Researcher: A phenylalanine on a helix of the Gp12 protein sits against this nanobody's CDR2 loop.

The target sequence is: MKITVKGKQYDSGKMLFDKYDVYTKARNKLAEKELFNSDDINLMIDTLVFIFDNKFTAKDIKSEMDISDIIFNFSSVDIEIAGKSNDKAFKASAGFMKGKKFKR

The starting nanobody is: EVQLVESGGGLVQPGGSLRLSCAASGFTFILHLMSWVRQAPGKGLEWIGRIYNNGNTYYNPSLKSLVTISRDNSKNTLYLQMNSLRAEDTATYYCATYRVLGPPPPKVYWGQGTTVTVSS

In silico complex, binder last:
């Protein structure tokens, strides 16, 4: 996946096991929260730094990236990892809408 | 309790425009991906598009030129702007949502729908 930090674009490369493991552990800690405190935002930032191979620092993110963009960039890893699984869940939930089905 | 309530449907002439709204409550709106889906009479569901918490949008390629999805996070409201409407756009329009960063598979919530009729 790609991220822009201080006007420069970075690529995470392949989502191999170590990056997957760090991301999913962080996401699971956040899964049931309705509001994020500073520790939660720091967890997102530190996870992004790791996923992008330390090509930028937590300070780089904290100095310019607003909270909504930190959350978006962290959640975008789910698009990369779980996008097909989330699409399947979305289509399955439509089946429970009184027999409604998606067009093929 | 999660609630999604669509509004703005009705009768519109071919070539006309319409803006649908989806009012959301019972969850933290900025943590949710929002989607529009439609169902024409006697047809299956057709995905229109989705919008992320930061405003990034993704559309069904066949509808991309006809629709614009937006959200107002301060009002907990999702919008669908439709232009150059045709009889084939007659459908019930639904908003749907799930929380980003939740455990997979996501729990998906649906609105009741609002009906758009495009009639000459």
């Amino acid at each position: 996946m790609k991220i822009t930090v201080k006007g420069k674009q970075y690529d995470s490369g392949k989502m191999l096991f170590d990056k997957y493991d760090v991301y999913t552990k962080a996401r699971n800690k956040l899964a049931e929260k309705e509001l994020f405190n500073s520790d939660d935002i720091n967890l997102m930032i530190d996870t992004l730094v790791f996923i992008f191979d330390n090509k930028f620092t937590a300070k780089d993110i904290k100095s310019e990236m607003d909270i909504s963009d930190i959350i978006f960039n962290f959640s975008s890893v789910d698009i990369e990892i779980a996008g097909k699984s989330n699409d399947k869940a979305f289509k399955a939930s439509a089946g429970f809408m009184k027999g409604k089905k998606f067009k093929r | 309790e999660v609630q999604l309530v669509e509004s703005g449907g009705g009768l519109v002439q071919p070539g006309g425009s319409l803006r649908l709204s989806c009012a959301a409550s019972g969850f933290t709106f900025i943590l949710h991906l929002m989607s529009w889906v439609r169902q024409a009479p006697g047809k299956g569901l057709e995905w229109i598009g989705r919008i992320y918490n930061n405003g990034n949008t993704y559309y069904n390629p066949s509808l991309k030129s006809l629709v614009t999805i937006s959200r107002d996070n301060s009002k907990n409201t999702l919008y669908l702007q439709m232009n150059s409407l045709r009889a084939e756009d007659t459908a019930t329009y639904y908003c749907a949502t799930y929380r980003v960063l939740g455990p997979p598979p996501p729990k998906v919530y649906w609105g009741q729908g609002t009906t758009v009729t495009v009639s000459s």

How should I read the comparisons?

Modeller: Structures and outcomes are computed, not measured, reflecting how a model judges each variant's interface. Numbering is sequential along each chain, not an antibody scheme. Each step makes replacements in the incumbent, the best binder so far.

Researcher: Take Y52→F + L101→I. In CDR2, Y52 touches target F72 and I79; in CDR3, L101 touches target F36, F74 and S75.

Modeller: Predicted binding is much stronger, and both replacements stay. F52 keeps its partners, while I101 adds target R27 and L30. Isoleucine's branching may fit this largely nonpolar pocket better, though neither change is isolated.

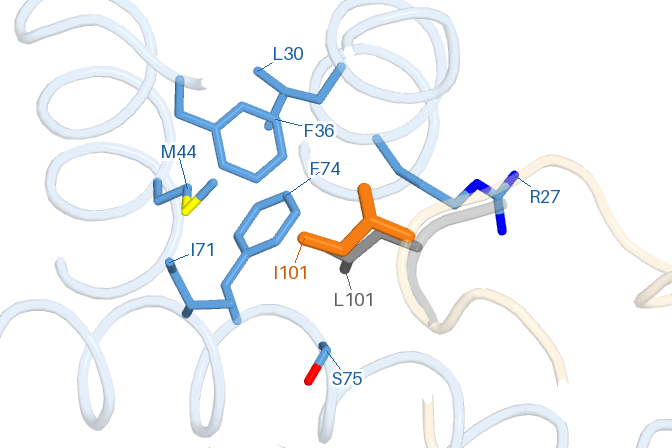
L101→I, old side chain gray and new orange, with target residues including L30, F36 and F74 in blue. Dashes in these pictures mark polar contacts in a single prediction; the text follows the consensus of the predictions, so the two can differ.

Researcher: What about Y98→F + I101→V? Y98, in CDR3, grazes target I79, N86 and F90; I101 occupies that pocket.

Modeller: Predicted affinity falls, so the incumbent stands. F98 has no stable contact, and V101 retains only target L30 and F74, suggesting valine is too small.

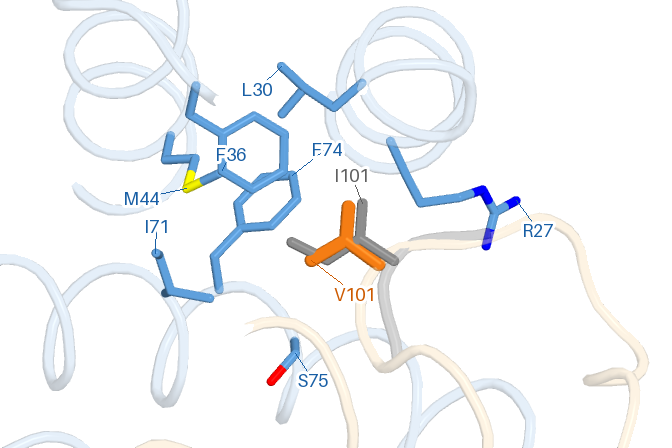
I101→V among target L30, F36 and F74.

Researcher: And L31→I + V100→L + G102→S + P103→R? CDR1's L31 meets target E34 and F36, and V100 meets target S75. G102 and P103 brush target R27 and A31.

Modeller: This is a better predicted binder and becomes the incumbent. The first three positions gain no partners, but R103 touches target N28 and forms a salt bridge with E32, a plausible contributor.

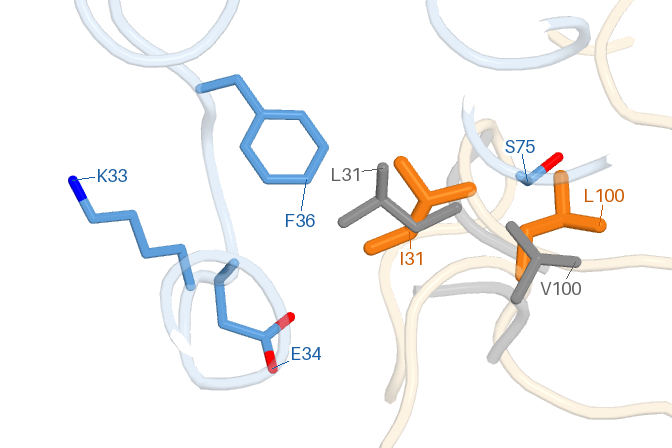
L31→I + V100→L with target E34, F36 and S75.

Researcher: Consider T28→I + N54→D + Y58→L + R99→Y. T28 hydrogen-bonds to target E34, N54 to target D69, and R99 to the target backbone at L30, A31 and K33. Y58 skims target F72.

Modeller: Predicted binding is far weaker. No reliable pose emerges, so lost hydrogen bonds are only a possible cause.

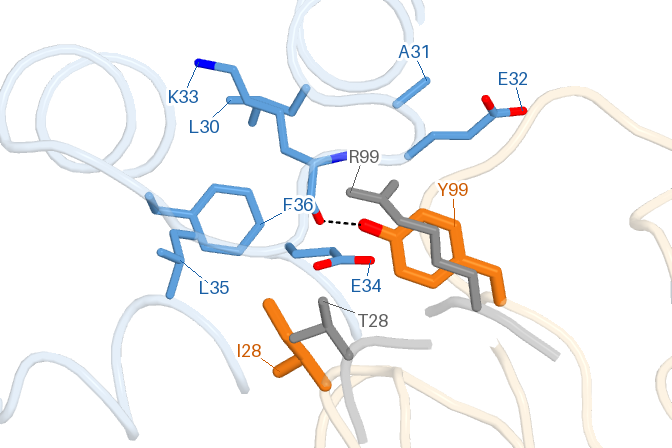
R99→Y + T28→I with target A31, K33 and E34.

Researcher: How about T28→N + N54→E + I101→L + P104→E? The first three hold target E34, D69 and the pocket, respectively; P104 rests on target R27 and A82.

Modeller: Predicted affinity falls sharply. The binder sits differently, with E54 bonding to target S68 instead of D69, and E104 scarcely reaching target E32. The shift obscures individual effects.

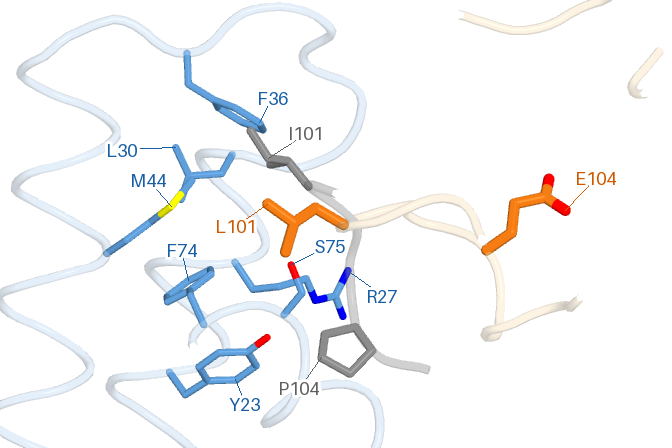
I101→L + P104→E near target R27, F36 and F74, with the old binder overlaid on the new pose.

Researcher: And just N54→E + I101→L, at those same contacts?

Modeller: It is a much poorer predicted binder, with no dependable placement. This pair is enough for a large loss without changing binder positions 28 and 104.

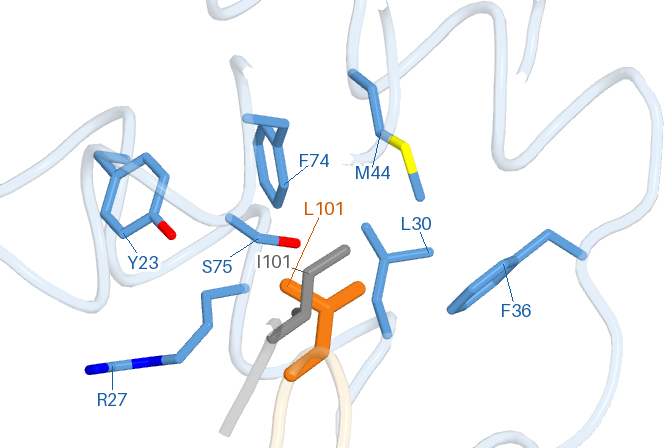
I101→L beside target L30, F36 and F74.

Researcher: What of Y98→R + V108→Y in CDR3? Y98 grazes target N86; V108 lies against target F90 and S93.

Modeller: Predicted affinity rises, and both carry forward. R98 remains marginal, while Y108 adds target A89 and a backbone hydrogen bond to S93. The ring may cover this helix better. Binder R99 also gains a salt bridge to target E34.

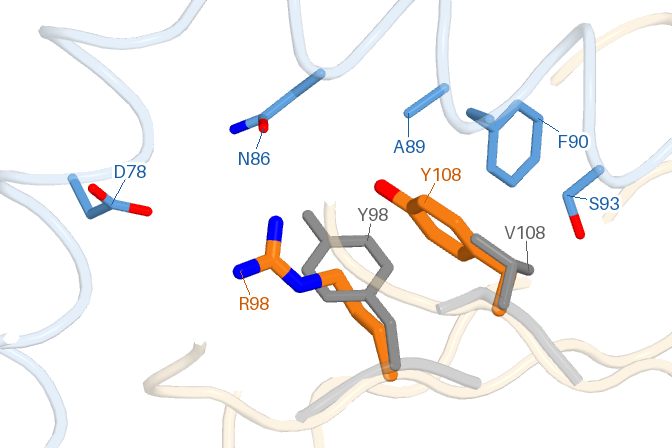
V108→Y + Y98→R with target N86, A89, F90 and S93.

Researcher: In CDR1, I31→Y + L33→V? I31 contacts target E34 and F36; L33 brushes target I79.

Modeller: Predicted binding is about unchanged, so neither stays. Y31 adds target L35 and I71, but binder F52 loses target I79 and Y108 loses its hydrogen bond, perhaps cancelling the gain.

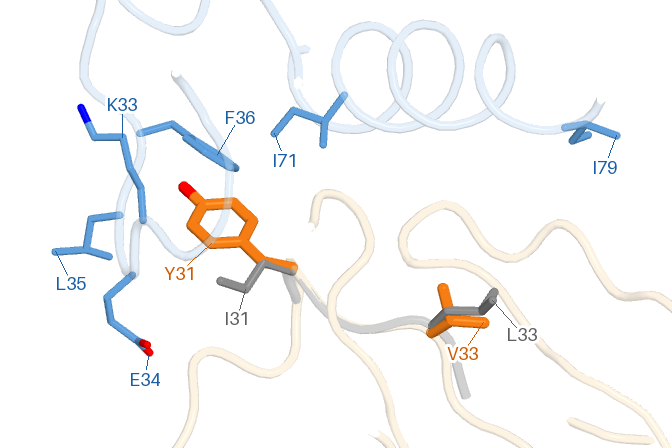
I31→Y + L33→V with target L35, F36, I71 and I79.

Researcher: Then N54→E + R98→Y? N54 touches target S68 and F72 and bonds to D69; R98 skims target D78 and N86.

Modeller: Predicted binding is much weaker. Y98 hardly engages, while E54 puts a negative charge beside target D69. Repulsion replacing a hydrogen bond is the likely cost.

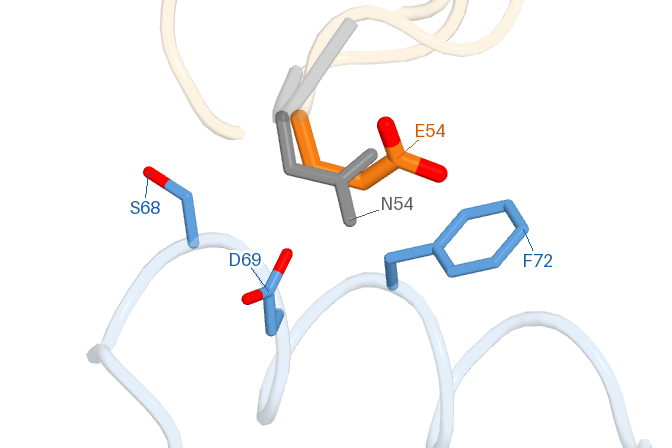
N54→E beside target S68, D69 and F72.

Researcher: How does N53→H + R99→E fare? Both bond to target backbone, N53 at S68 and R99 at A31 and K33; R99 also pairs with target E34.

Modeller: Predicted affinity falls. H53 keeps its bond and adds packing, but E99 has no lasting contact. Glutamate cannot donate arginine's hydrogen bonds or pair with an acid, which probably explains the loss.

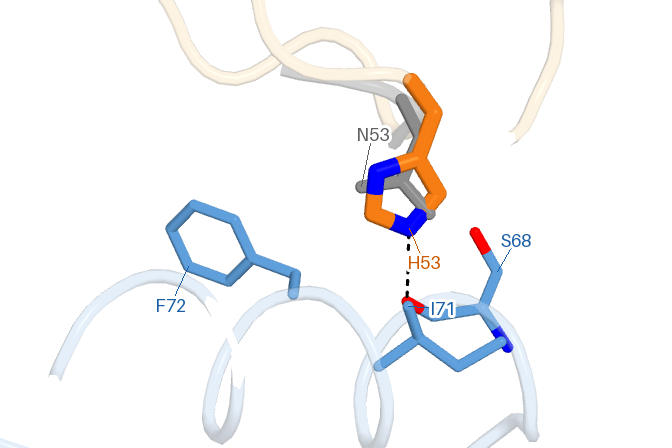
N53→H with target S68, I71 and F72.

Researcher: Take N54→E + N56→Y + S102→G + Y108→I. Both asparagines touch target F72, S102 grazes target R27, and Y108 covers target A89, F90 and S93.

Modeller: The result is a far poorer predicted binder. Its placement is uncertain, so contacts cannot explain it, although E54 is again a suspect.

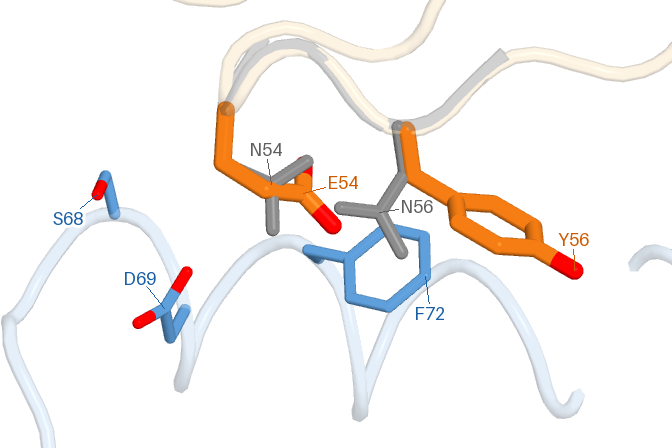
N54→E + N56→Y near target S68, D69 and F72, with the variant overlaid on the earlier pose.

Researcher: And P104→E + Y108→L? P104 rests on target R27, and Y108 on the helix around target F90.

Modeller: Predicted binding is weaker. E104 approaches the negative target D78, and L108 keeps only target S93. Both repulsion and reduced coverage could contribute.

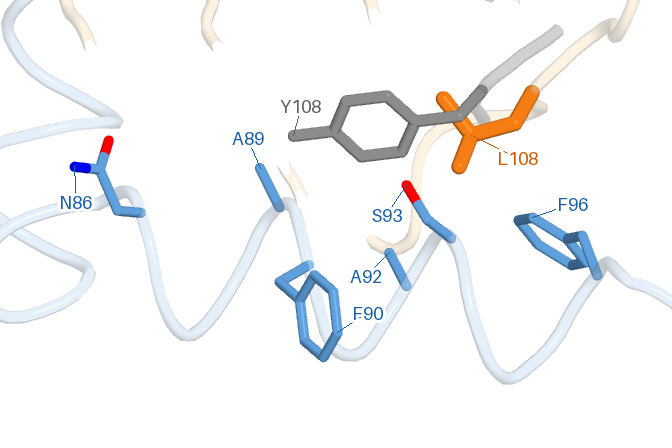
Y108→L against target A89, F90 and S93.

Researcher: What about N53→I + N54→M + I101→V + S102→F? The asparagines bond to target S68 and D69, I101 fills the pocket, and S102 brushes target R27, A31 and D78.

Modeller: Predicted affinity falls steeply, and the model finds no convincing arrangement. Losing CDR2's polar side chains may matter, but the causes cannot be separated.

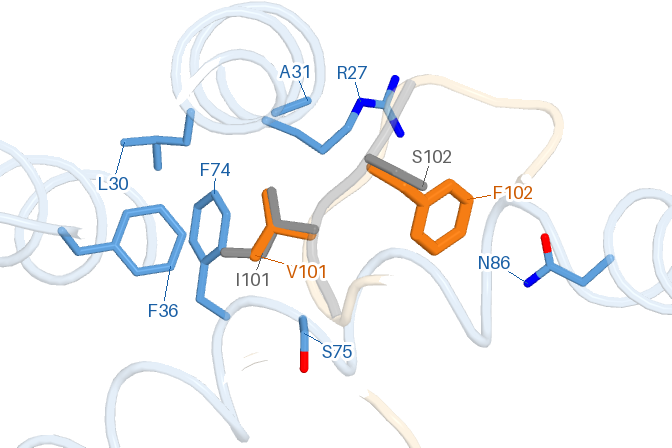
I101→V + S102→F among target R27, L30, A31 and F74.

Researcher: Consider L100→N + Y108→V. L100 touches target S75; Y108 spans target A89, F90 and S93.

Modeller: Predicted binding is far weaker. N100 adds target I71, while V108 loses target A89 and the hydrogen bond. Burying a polar amide may be costly, but the contacts do not explain so large a drop.

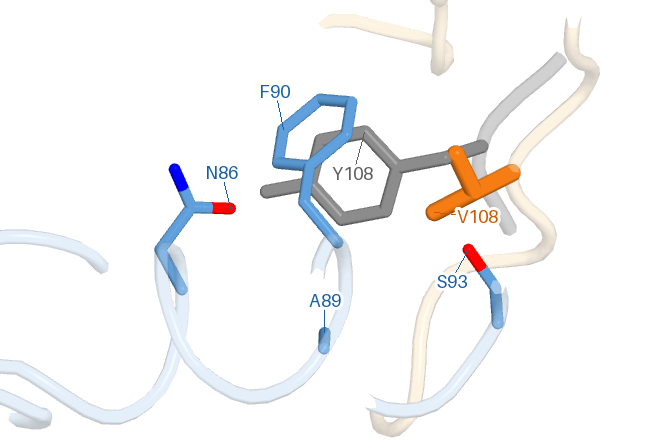
Y108→V beside target A89, F90 and S93.

Researcher: And I31→L + R103→Y? I31 meets target E34 and F36; R103 now touches only target N28.

Modeller: Predicted affinity holds roughly steady, and the incumbent remains. L31 keeps its partners, and Y103 lies against target N28, A31 and E32, so positive charge there seems dispensable.

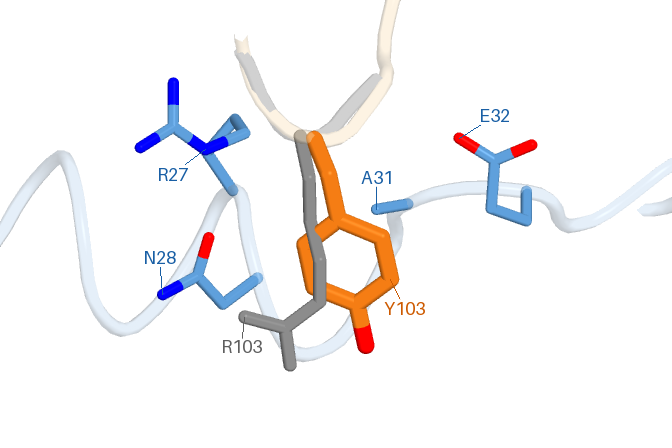
R103→Y with target N28, A31 and E32.

Researcher: What of I31→L + F52→Y? I31 has those same contacts; F52 touches target F72 and I79.

Modeller: It is a comparable predicted binder and is not adopted. L31 keeps target F36, and Y52 keeps target F72. Tolerance of tyrosine hints that I101 mattered more in the first step.

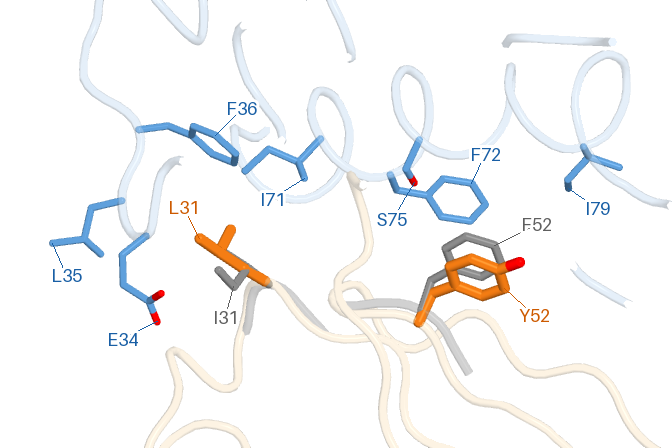
I31→L + F52→Y with target F36, F72 and I79.

Researcher: How about N54→E + Y108→I? N54 bonds to target D69; Y108 covers target A89, F90 and S93.

Modeller: Predicted affinity falls a long way. E54 retains only target F72, and I108 only target F90, so both patches probably suffer.

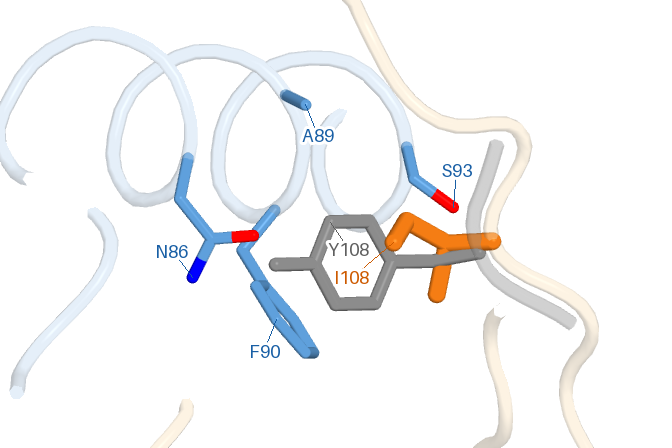
Y108→I near target A89, F90 and S93.

Researcher: Which design comes out best?

Modeller: The incumbent carrying L31→I + Y52→F + Y98→R + V100→L + L101→I + G102→S + P103→R + V108→Y. Its predicted binding is much stronger than the start's, with a confidently modelled interface.

Its sequence is: EVQLVESGGGLVQPGGSLRLSCAASGFTFIIHLMSWVRQAPGKGLEWIGRIFNNGNTYYNPSLKSLVTISRDNSKNTLYLQMNSLRAEDTATYYCATRRLISRPPPKYYWGQGTTVTVSS

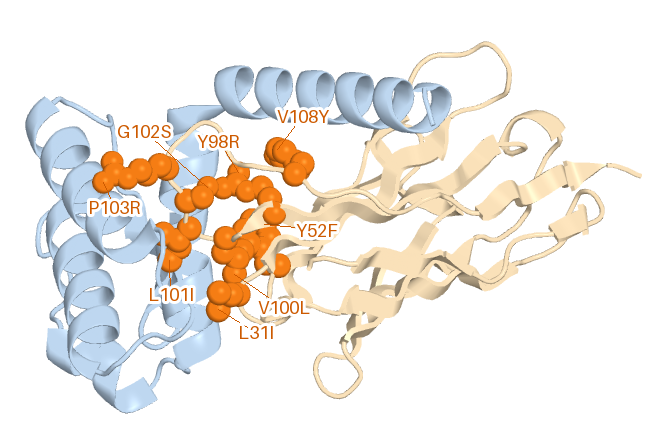
The final complex, target pale blue and binder pale orange, with side chains that differ from the start as orange spheres.

Researcher: What does this target want from a binder?

Modeller: Replacements come in groups, so individual preferences are inferences. The predictions favor isoleucine at binder position 101, in the pocket of target L30, F36 and F74, with nonpolar leucine at 100. They favor tyrosine at 108 beside framework W110, covering the helix around target F90, and an aromatic ring at 52 against target F72.

The favored polar anchors are binder N54, bonding to target D69, and binder R99, holding the target's backbone and E34. Binder positions 31 and 103 tolerate some variety. The predictions argue against acidic side chains at binder positions 54, 99 and 104, which lie near target acids, and against smaller side chains at 101 and 108.